# Tuning a minibinder against a putative low-complexity protein from Oscillatoriales

The target is a putative low-complexity protein from Oscillatoriales, possibly just one domain of it, and the binder is a 94-residue minibinder. All structures and outcomes here come from structure prediction, without experimental confirmation.

Target sequence: MDTDELLNRYREGERDFPGVDLRGCYLYRAHLPEINLAGANLTHANLGRANLNGANLSGANLTDAKLTATLLKKANLSDAVLTRANLMLAQLGQADLNRVDLQGASLWKASLNKADLMNANLSNTDCSGADLVSTSFVGANLQESDLSSANLIAADFGGANLTDAKLIGANLWNSNLYGANLHNTILPDGHHHL

Starting design: MKNFTFLFKFKAKLGGKVFVLFEPDYRDGKLILFPYVVYTYKNKKGEEVEKWFLFDPKEIPVKDEKELTEEKVKEYAEEFFKELLKKIEERIKQ

Backbone model:
């Protein structure tokens, strides 16, 4: 399906586009709230500044996608693949990111307030400067992630793997670290954990 | 690889600070620089306010993508940043 066909059908009231092939599509600034793109192939897509608030992107393939400054509030991204995706400045408040694969992605200065990243793969992810207030990372893999200067107030890292992660300047007030692996983690003050 | 996104900062004449982030892409023999411009300032009540300014991407013809080193793309981003500075200040005055 090409971009113009998608936009025309959405404009006519269609919302359900599961499994659609949108590889490399140009949806920059597209207005697509609550669209159903479950299982869609969005590899290499440009969704920069798009409005995807409330969208269903569960199980979608967003490998190498550009999601810079994309609106994704309350979006369902559970089981999605976002390997090496650019989510810089993205707005993901209250998004469902359960079991998402974000390996090597950038979330630099993204907002994920109250998002759910339970069992997500955030290994080698740049989360520096991100707003992660009340975000759940229960069971998540954050190995070698950069959380420097992130706002992690009330974040839940229960059982998370933070091996080799960087937390320099991060705010961990009221966060939960029970059961987290902090081996070689660089703490907010710059010291290495055990 | 994350270094190929380019961030520029400046203090606005009327106060506050501006971030300009460029995200490069290569399509159809062109380098395309997508700008993301955020202006942050304190209002009269002392509250921090954030404004997003929308600018069109810059398209630069480049025949061979292999010539687009990180250093070369940064040079194009610096040129576009200089072009945007005046436009950003004009938006702030409004």
């Amino acid at each position: 399906m090409d971009t113009d066909e998608l936009l025309n059908r959405y404009r006519e009231g269609e919302r359900d586009f599961p499994g659609v092939d949108l590889r490399g599509c140009y949806l920059y600034r597209a207005h697509l709230p609550e669209i159903n793109l479950a299982g869609a192939n969005l590899t290499h897509a440009n969704l920069g500044r798009a409005n995807l608030n409330g969208a269903n992107l569960s199980g979608a393939n967003l490998t190498d996608a550009k999601l810079t400054a994309t609106l994704l509030k309350k979006a369902n991204l559970s089981d999605a693949v976002l390997t090496r995706a650019n989510l810089m400045l993205a707005q993901l408040g209250q998004a469902d990111l359960n079991r998402v694969d974000l390996q090597g992605a950038s979330l630099w200065k993204a907002s994920l307030n109250k998002a759910d990243l339970m069992n997500a793969n955030l290994s080698n992810t740049d989360c520096s400067g991100a707003d992660l207030v009340s975000t759940s990372f229960v069971g998540a893999n954050l190995q070698e992630s950069d959380l420097s200067s992130a706002n992690l107030i009330a974040a839940d890292f229960g059982g998370a793997n933070l091996t080799d992660a960087k937390l320099i300047g991060a705010n961990l007030w009221n966060s939960n670290l029970y059961g987290a692996n902090l081996h070689n983690t660089i703490l907010p003050d710059g010291h290495h954990h055990l | 690889m994350k270094n190929f996104t380019f961030l520029f900062k400046f203090k606005a004449k009327l106060g506050g600070k501006v971030f300009v982030l460029f995200e490069p892409d290569y399509r159809d023999g062109k380098l395309i620089l997508f700008p993301y411009v955020v202006y942050t300032y304190k209002n009269k009540k002392g509250e921090e306010v954030e404004k997003w300014f929308l600018f069109d991407p810059k398209e630069i013809p480049v025949k061979d993508e292999k010539e687009l080193t990180e250093e070369k793309v940064k040079e194009y981003a610096e040129e576009f940043f200089k072009e945007l500075l005046k436009k950003i200040e004009e938006r702030i005055k409004q």

The starting design lays a sheet of strands across the target's loops. On strands 1 and 2, binder T5 and L21 rest against target M88, and L7 against target W108. Further along strand 2, binder E23 and D25 flank target K66. Strand 3 brings F34 and Y36 to the region around target Y28. Binder W52, on strand 4, covers target A69 and L89, and the following loop places L54 beside target R29 and R49.

Each round makes substitutions in the best design so far, called the reference, and compares the result with it. The starting design is the first reference.

## Round 1: E23T + D25Y

The strand 2 pair E23T + D25Y comes out far behind in the prediction. In the reference, both acids lie against target K66, and E23 hydrogen-bonds to target T68 and N86. The variant cannot be placed reliably. Removing both negative charges beside a lysine may be costly, as may the bulky tyrosine, but the effects cannot be separated.

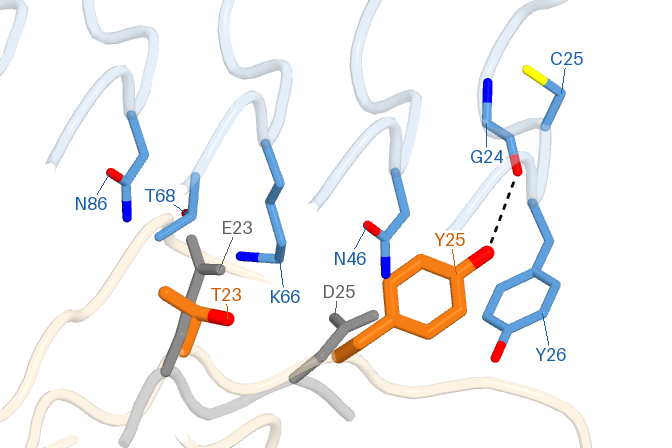
E23T + D25Y near target K66, T68 and N86, with old side chains in gray, new ones in orange and target residues in blue. Dashes in these pictures mark polar contacts in a single prediction; the discussion ignores those that don't recur across predictions.

## Round 2: F34L

F34L, on strand 3, is predicted to impair binding. Phenylalanine spans target Y26 and Y28, whereas leucine reaches only Y28. Binder D25 gains a hydrogen bond to target N46 and a salt bridge to K66, without making up the difference. A broad ring probably suits the paired tyrosines better.

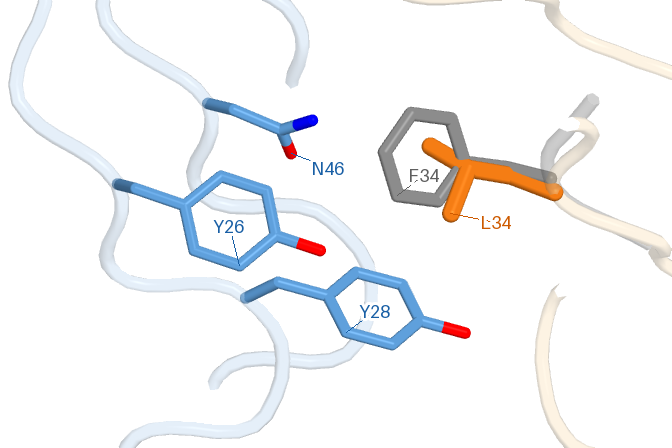
F34L with target Y26, Y28 and N46.

## Round 3: L21S + L54K

With L21S on strand 2 and L54K in the loop, the design falls far behind in the prediction. The leucines formerly touched target M88 and the R29/R49 pair, respectively, and the variant's placement is uncertain. Serine gives up nonpolar surface, while lysine brings positive charge toward arginines. Either could be responsible.

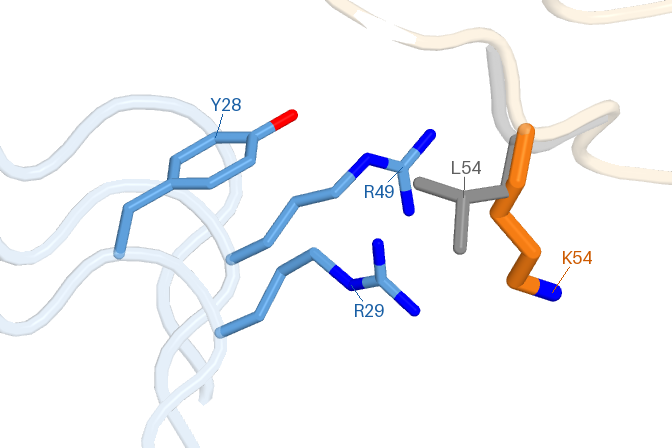
L54K near target Y28, R29 and R49, with the variant laid onto the earlier design's pose.

## Round 4: Y36V

The prediction puts Y36V behind the reference. This strand 3 tyrosine reaches across target Y28, R49, T68 and A69. With valine, no dependable binding arrangement emerges. A short, branched side chain is probably unable to cover the same patch.

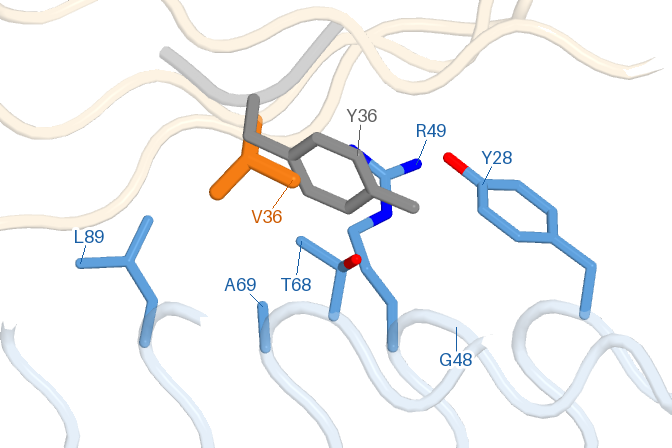
Y36V with target Y28, R49, T68 and A69.

## Round 5: Y36H + F53N

Y36H + F53N is predicted to impair binding severely. The pair shrinks the strand 3 ring at the target's R49/T68/A69 patch and replaces a strand 4 phenylalanine that only grazes target R49. The new contacts cannot be read reliably. F53 might also support the binder's fold, though this pair cannot show that.

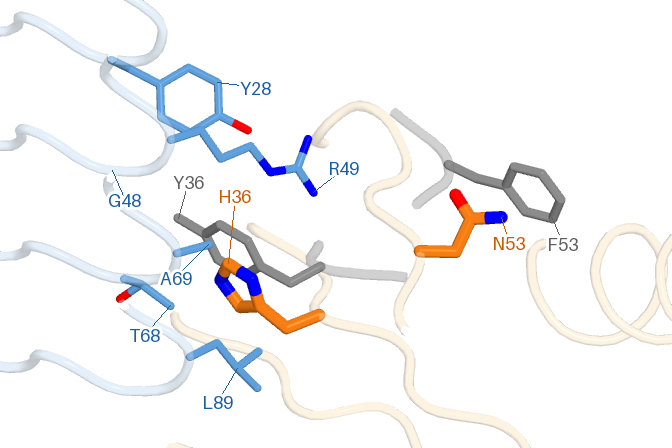
Y36H + F53N near target Y28, R49, T68 and A69.

## Round 6: L54M

L54M leaves predicted binding essentially unchanged. Methionine lies along target R29 and R49 just as leucine does, and binder D25 shifts into a salt bridge with target K66. Both loop side chains can touch the arginines' hydrocarbon stems, but neither complements their charge. The reference keeps leucine.

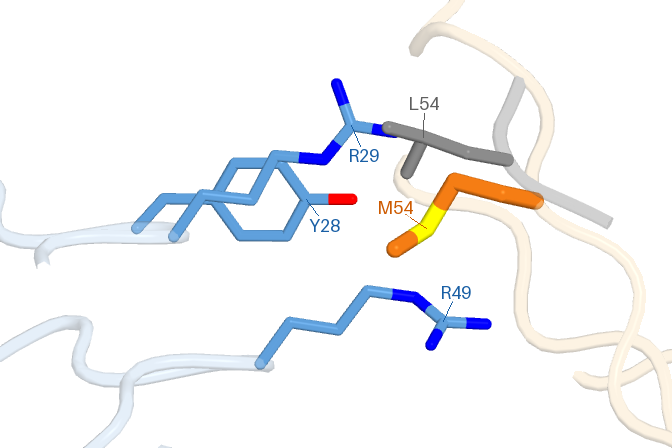
L54M with target Y28, R29 and R49.

## Round 7: Y36H

On its own, Y36H comes out behind in the prediction. The tyrosine's contacts around target R49 give way to an uncertain placement, suggesting that a smaller, more polar ring is not enough. The drop is milder than in round 5, so F53N likely added a cost there.

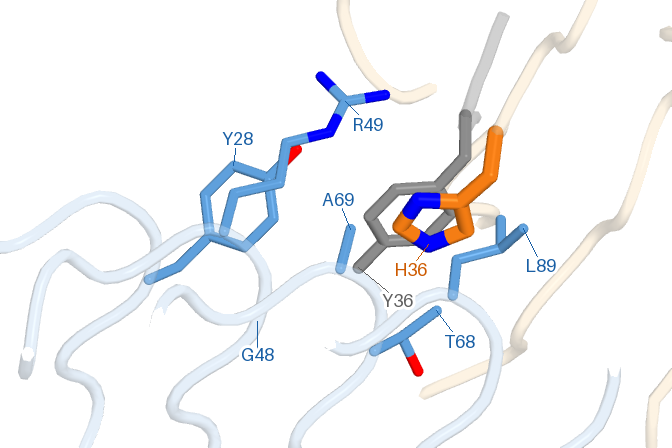
Y36H with target Y28, R49, T68 and A69.

## Round 8: L54D

L54D is predicted to improve binding greatly. Where leucine only leaned on target R29 and R49, aspartate forms salt bridges with both and stays snug against R49. Charge pairing is the likely explanation, consistent with the neutral result for methionine and the poor result for the lysine-containing variant. The salt bridge from binder D25 to target K66 also appears, but it brought no evident gain in round 6. L54D is carried into the new reference.

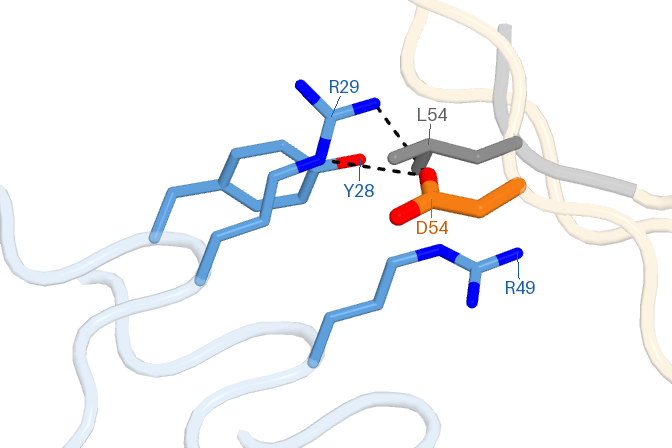
L54D with target Y28, R29 and R49.

## Round 9: F4K + Y36T

F4K + Y36T finishes behind the new reference in the prediction. Binder position 4, in a loop, has no consistent target contact with either side chain. At 36, threonine merely brushes target R49, T68 and A69, which tyrosine covered. Binder L21 gains contacts, but D54 loses its salt bridge to target R29. The earlier substitutions at 36 make Y36T the likelier cause, although it is not isolated.

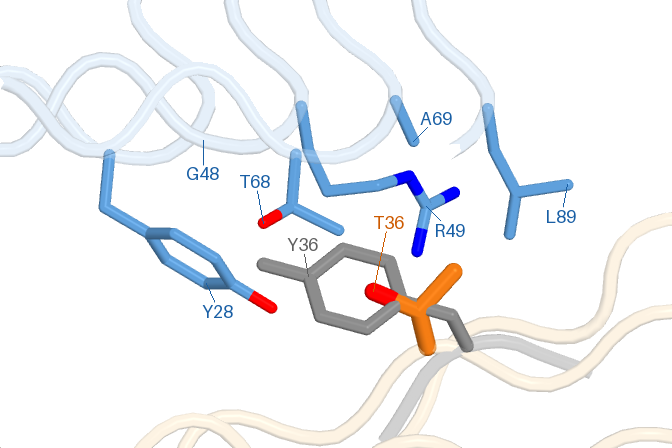
Y36T with target R49, T68, A69 and L89.

## Round 10: L7I

The prediction rates L7I about level with the reference. Both strand 1 side chains rest on target W108, which binder L21 now touches too. The tryptophan's flat face seems indifferent to this change in branching, and leucine stays.

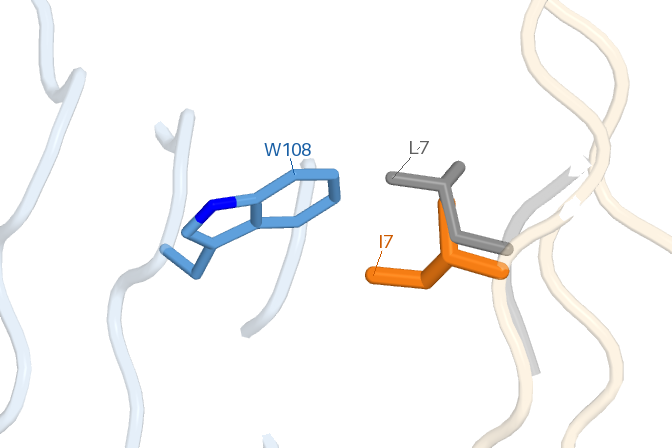
L7I with target W108.

## Round 11: L21F

For L21F, the prediction is impaired binding. The larger strand 2 side chain keeps target M88 and adds L89 and W108. However, binder L7 loses target W108, and binder F19 loses target K109. The ring may crowd its neighbors, so that one residue's extra contact comes at the expense of others.

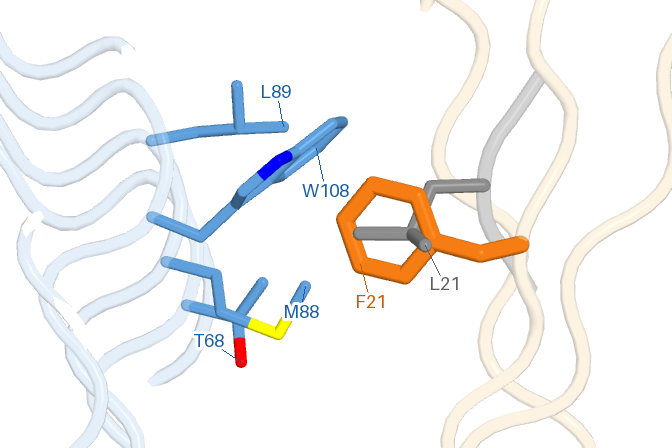
L21F with target M88, L89 and W108.

## Round 12: E23Q + P57S

E23Q + P57S comes out behind in the prediction. Glutamine stays against target K66 and keeps the hydrogen bond to T68, but loses the one to N86, along with glutamate's charge. In the loop, serine gives up proline's contact with target Y28. The backbone hydrogen bond from binder P24 to target K66 also disappears. Either substitution could account for the decline.

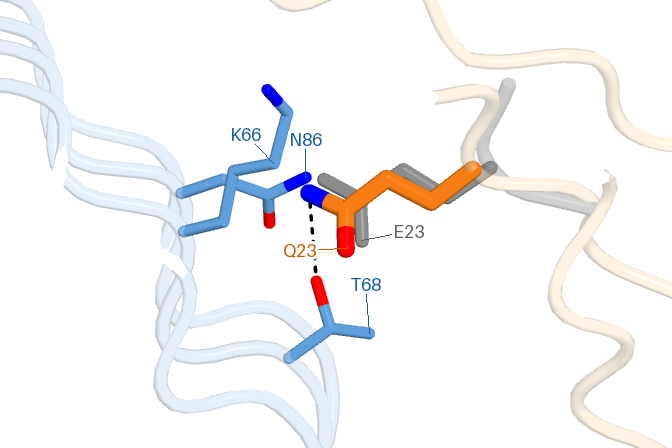
E23Q with target K66, T68 and N86.

## Round 13: E23M + F55W

A large loss of binding is predicted for E23M + F55W. Methionine touches target K66, T68 and N86 without glutamate's hydrogen bonds. Loop position 55 keeps its backbone hydrogen bond to target R29. A long nonpolar side chain may fit the polar patch poorly, but a cost from tryptophan's bulk cannot be excluded.

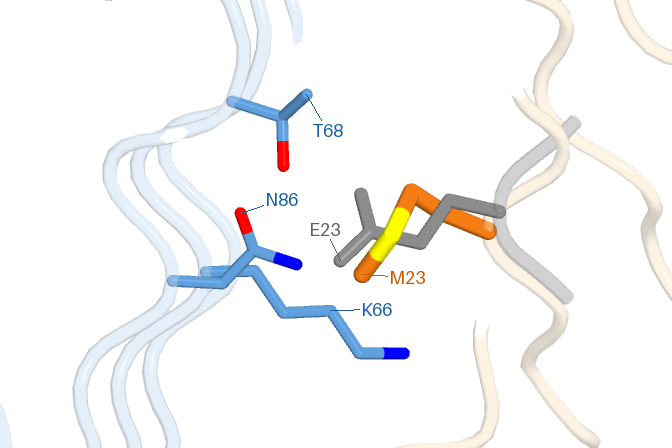
E23M with target K66, T68 and N86.

## Round 14: E23F

E23F lands far behind in the prediction. The ring meets target T68 and M88, giving up glutamate's hydrogen bonds and its contact with target K66. Binder L7, F19 and L21 also lose contacts with target W108, K109 and M88, respectively. Bulk here appears to pry the neighboring interface apart.

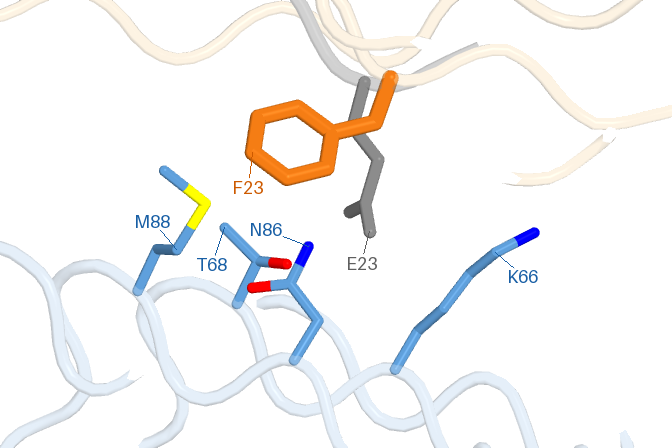
E23F with target K66, T68, N86 and M88.

## Round 15: D25E

D25E comes out ahead in the prediction. Glutamate preserves aspartate's salt bridge to target K66 and adds a hydrogen bond to target N46. Its extra methylene probably lets this strand 2 acid reach both partners more comfortably. The reference now carries L54D + D25E.

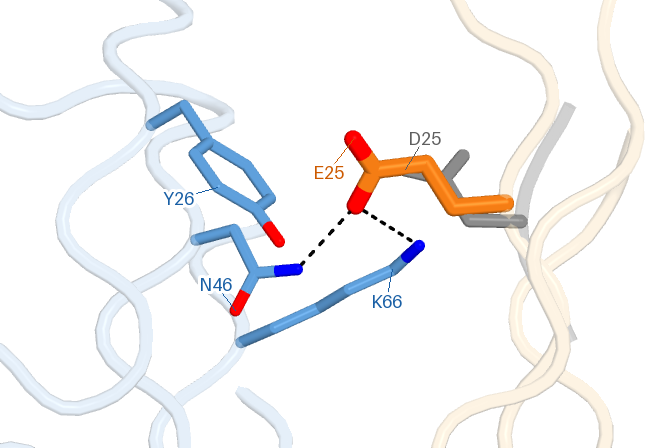
D25E with target Y26, N46 and K66.

## Round 16: E23T + W52M

Together, E23T + W52M are predicted to improve binding. Threonine only skims target T68 and N86, where glutamate made hydrogen bonds. On strand 4, methionine meets target A69 in place of tryptophan's contact with L89. Binder V38 takes up target L89, while binder F19 loses L89 and K109.

These contacts do not clearly explain the gain, and neither substitution can take the credit alone. Smaller side chains may let the sheet settle differently. Unlike in round 1, T23 has an acid beside it at 25 to serve target K66. Both substitutions join the reference.

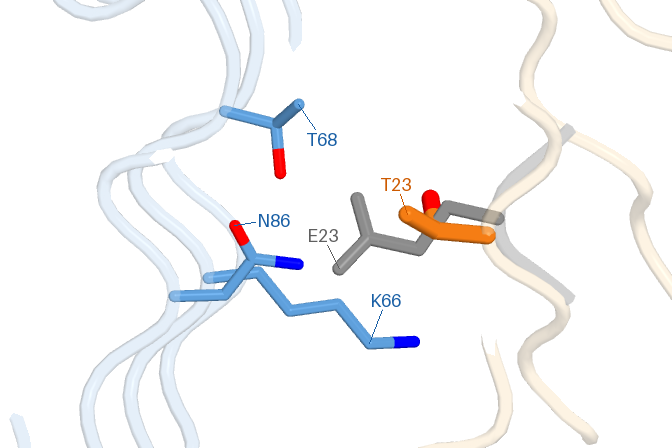
E23T with target K66, T68 and N86.

## Round 17: L7R + D54E

L7R + D54E makes no clear difference to predicted binding. Arginine lies on target W108, as leucine did. Glutamate touches target R29 and R49 but forms a salt bridge only with R29, while binder N3 and T5 gain hydrogen bonds. Both substitutions may be tolerated, or their effects may cancel. The reference stands.

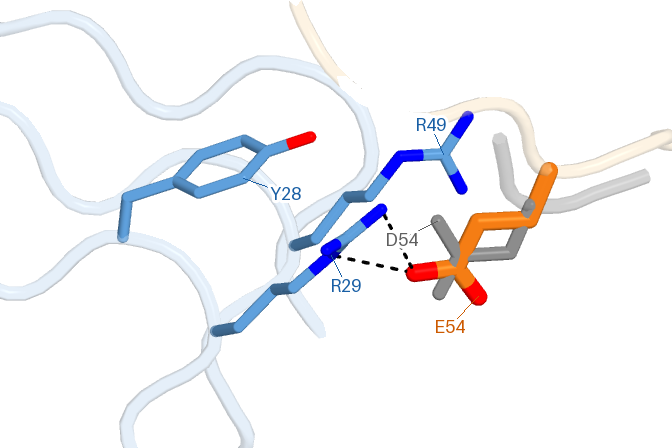
D54E with target Y28, R29 and R49.

## Round 18: L7F

With L7F, the design roughly ties the reference in the prediction. Phenylalanine keeps leucine's contact with target W108 and extends to M88, and binder N3 and T5 again gain hydrogen bonds. As in round 10, added contacts around strand 1 bring no clear benefit, so leucine is retained.

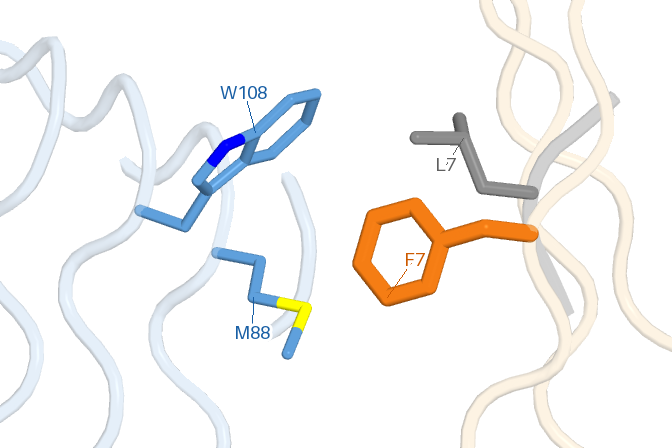
L7F with target M88 and W108.

## The final design

The best design is the round 16 reference, with E23T + D25E + W52M + L54D. It comes out far ahead of the start in the prediction, and its interface is modelled with confidence.

Final sequence: MKNFTFLFKFKAKLGGKVFVLFTPEYRDGKLILFPYVVYTYKNKKGEEVEKMFDFDPKEIPVKDEKELTEEKVKEYAEEFFKELLKKIEERIKQ

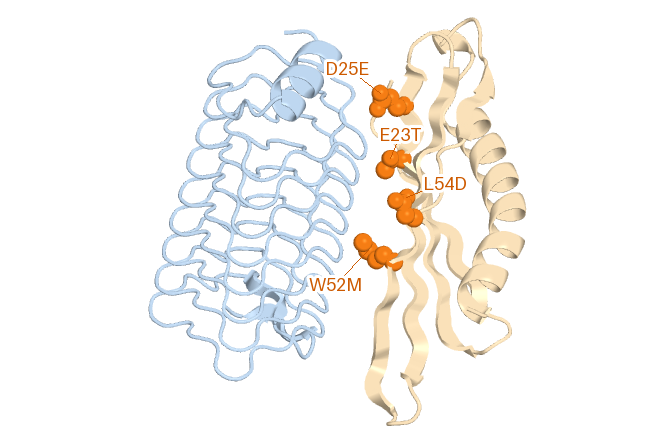
The whole final complex, with the target in pale blue, the binder in pale orange and side chains that differ from the start as orange spheres.

## What this target wants from a binder

The predictions favor acids facing the target's basic residues. The clearest case is binder D54 between target R29 and R49, where aspartate far outperforms leucine. At binder position 25, glutamate is preferred, reaching both target K66 and N46. In the final model, binder D56 and E50 also pair with target R29 and K109, though neither was varied.

The predictions also favor large aromatic side chains on strand 3: binder F34 against target Y26 and Y28, and Y36 over target R49, T68, A69 and L89. Every variant that shrinks either one falls behind.

Elsewhere, moderate size is favored. Leucine suits binder position 21 against target M88, and T23 with M52 does well as a pair. Position 7, over target W108, is permissive. The predictions argue against phenylalanine at 21 or 23 and, less certainly because they were tried only in pairs, against methionine at 23, lysine at 54 and removing both acids beside target K66.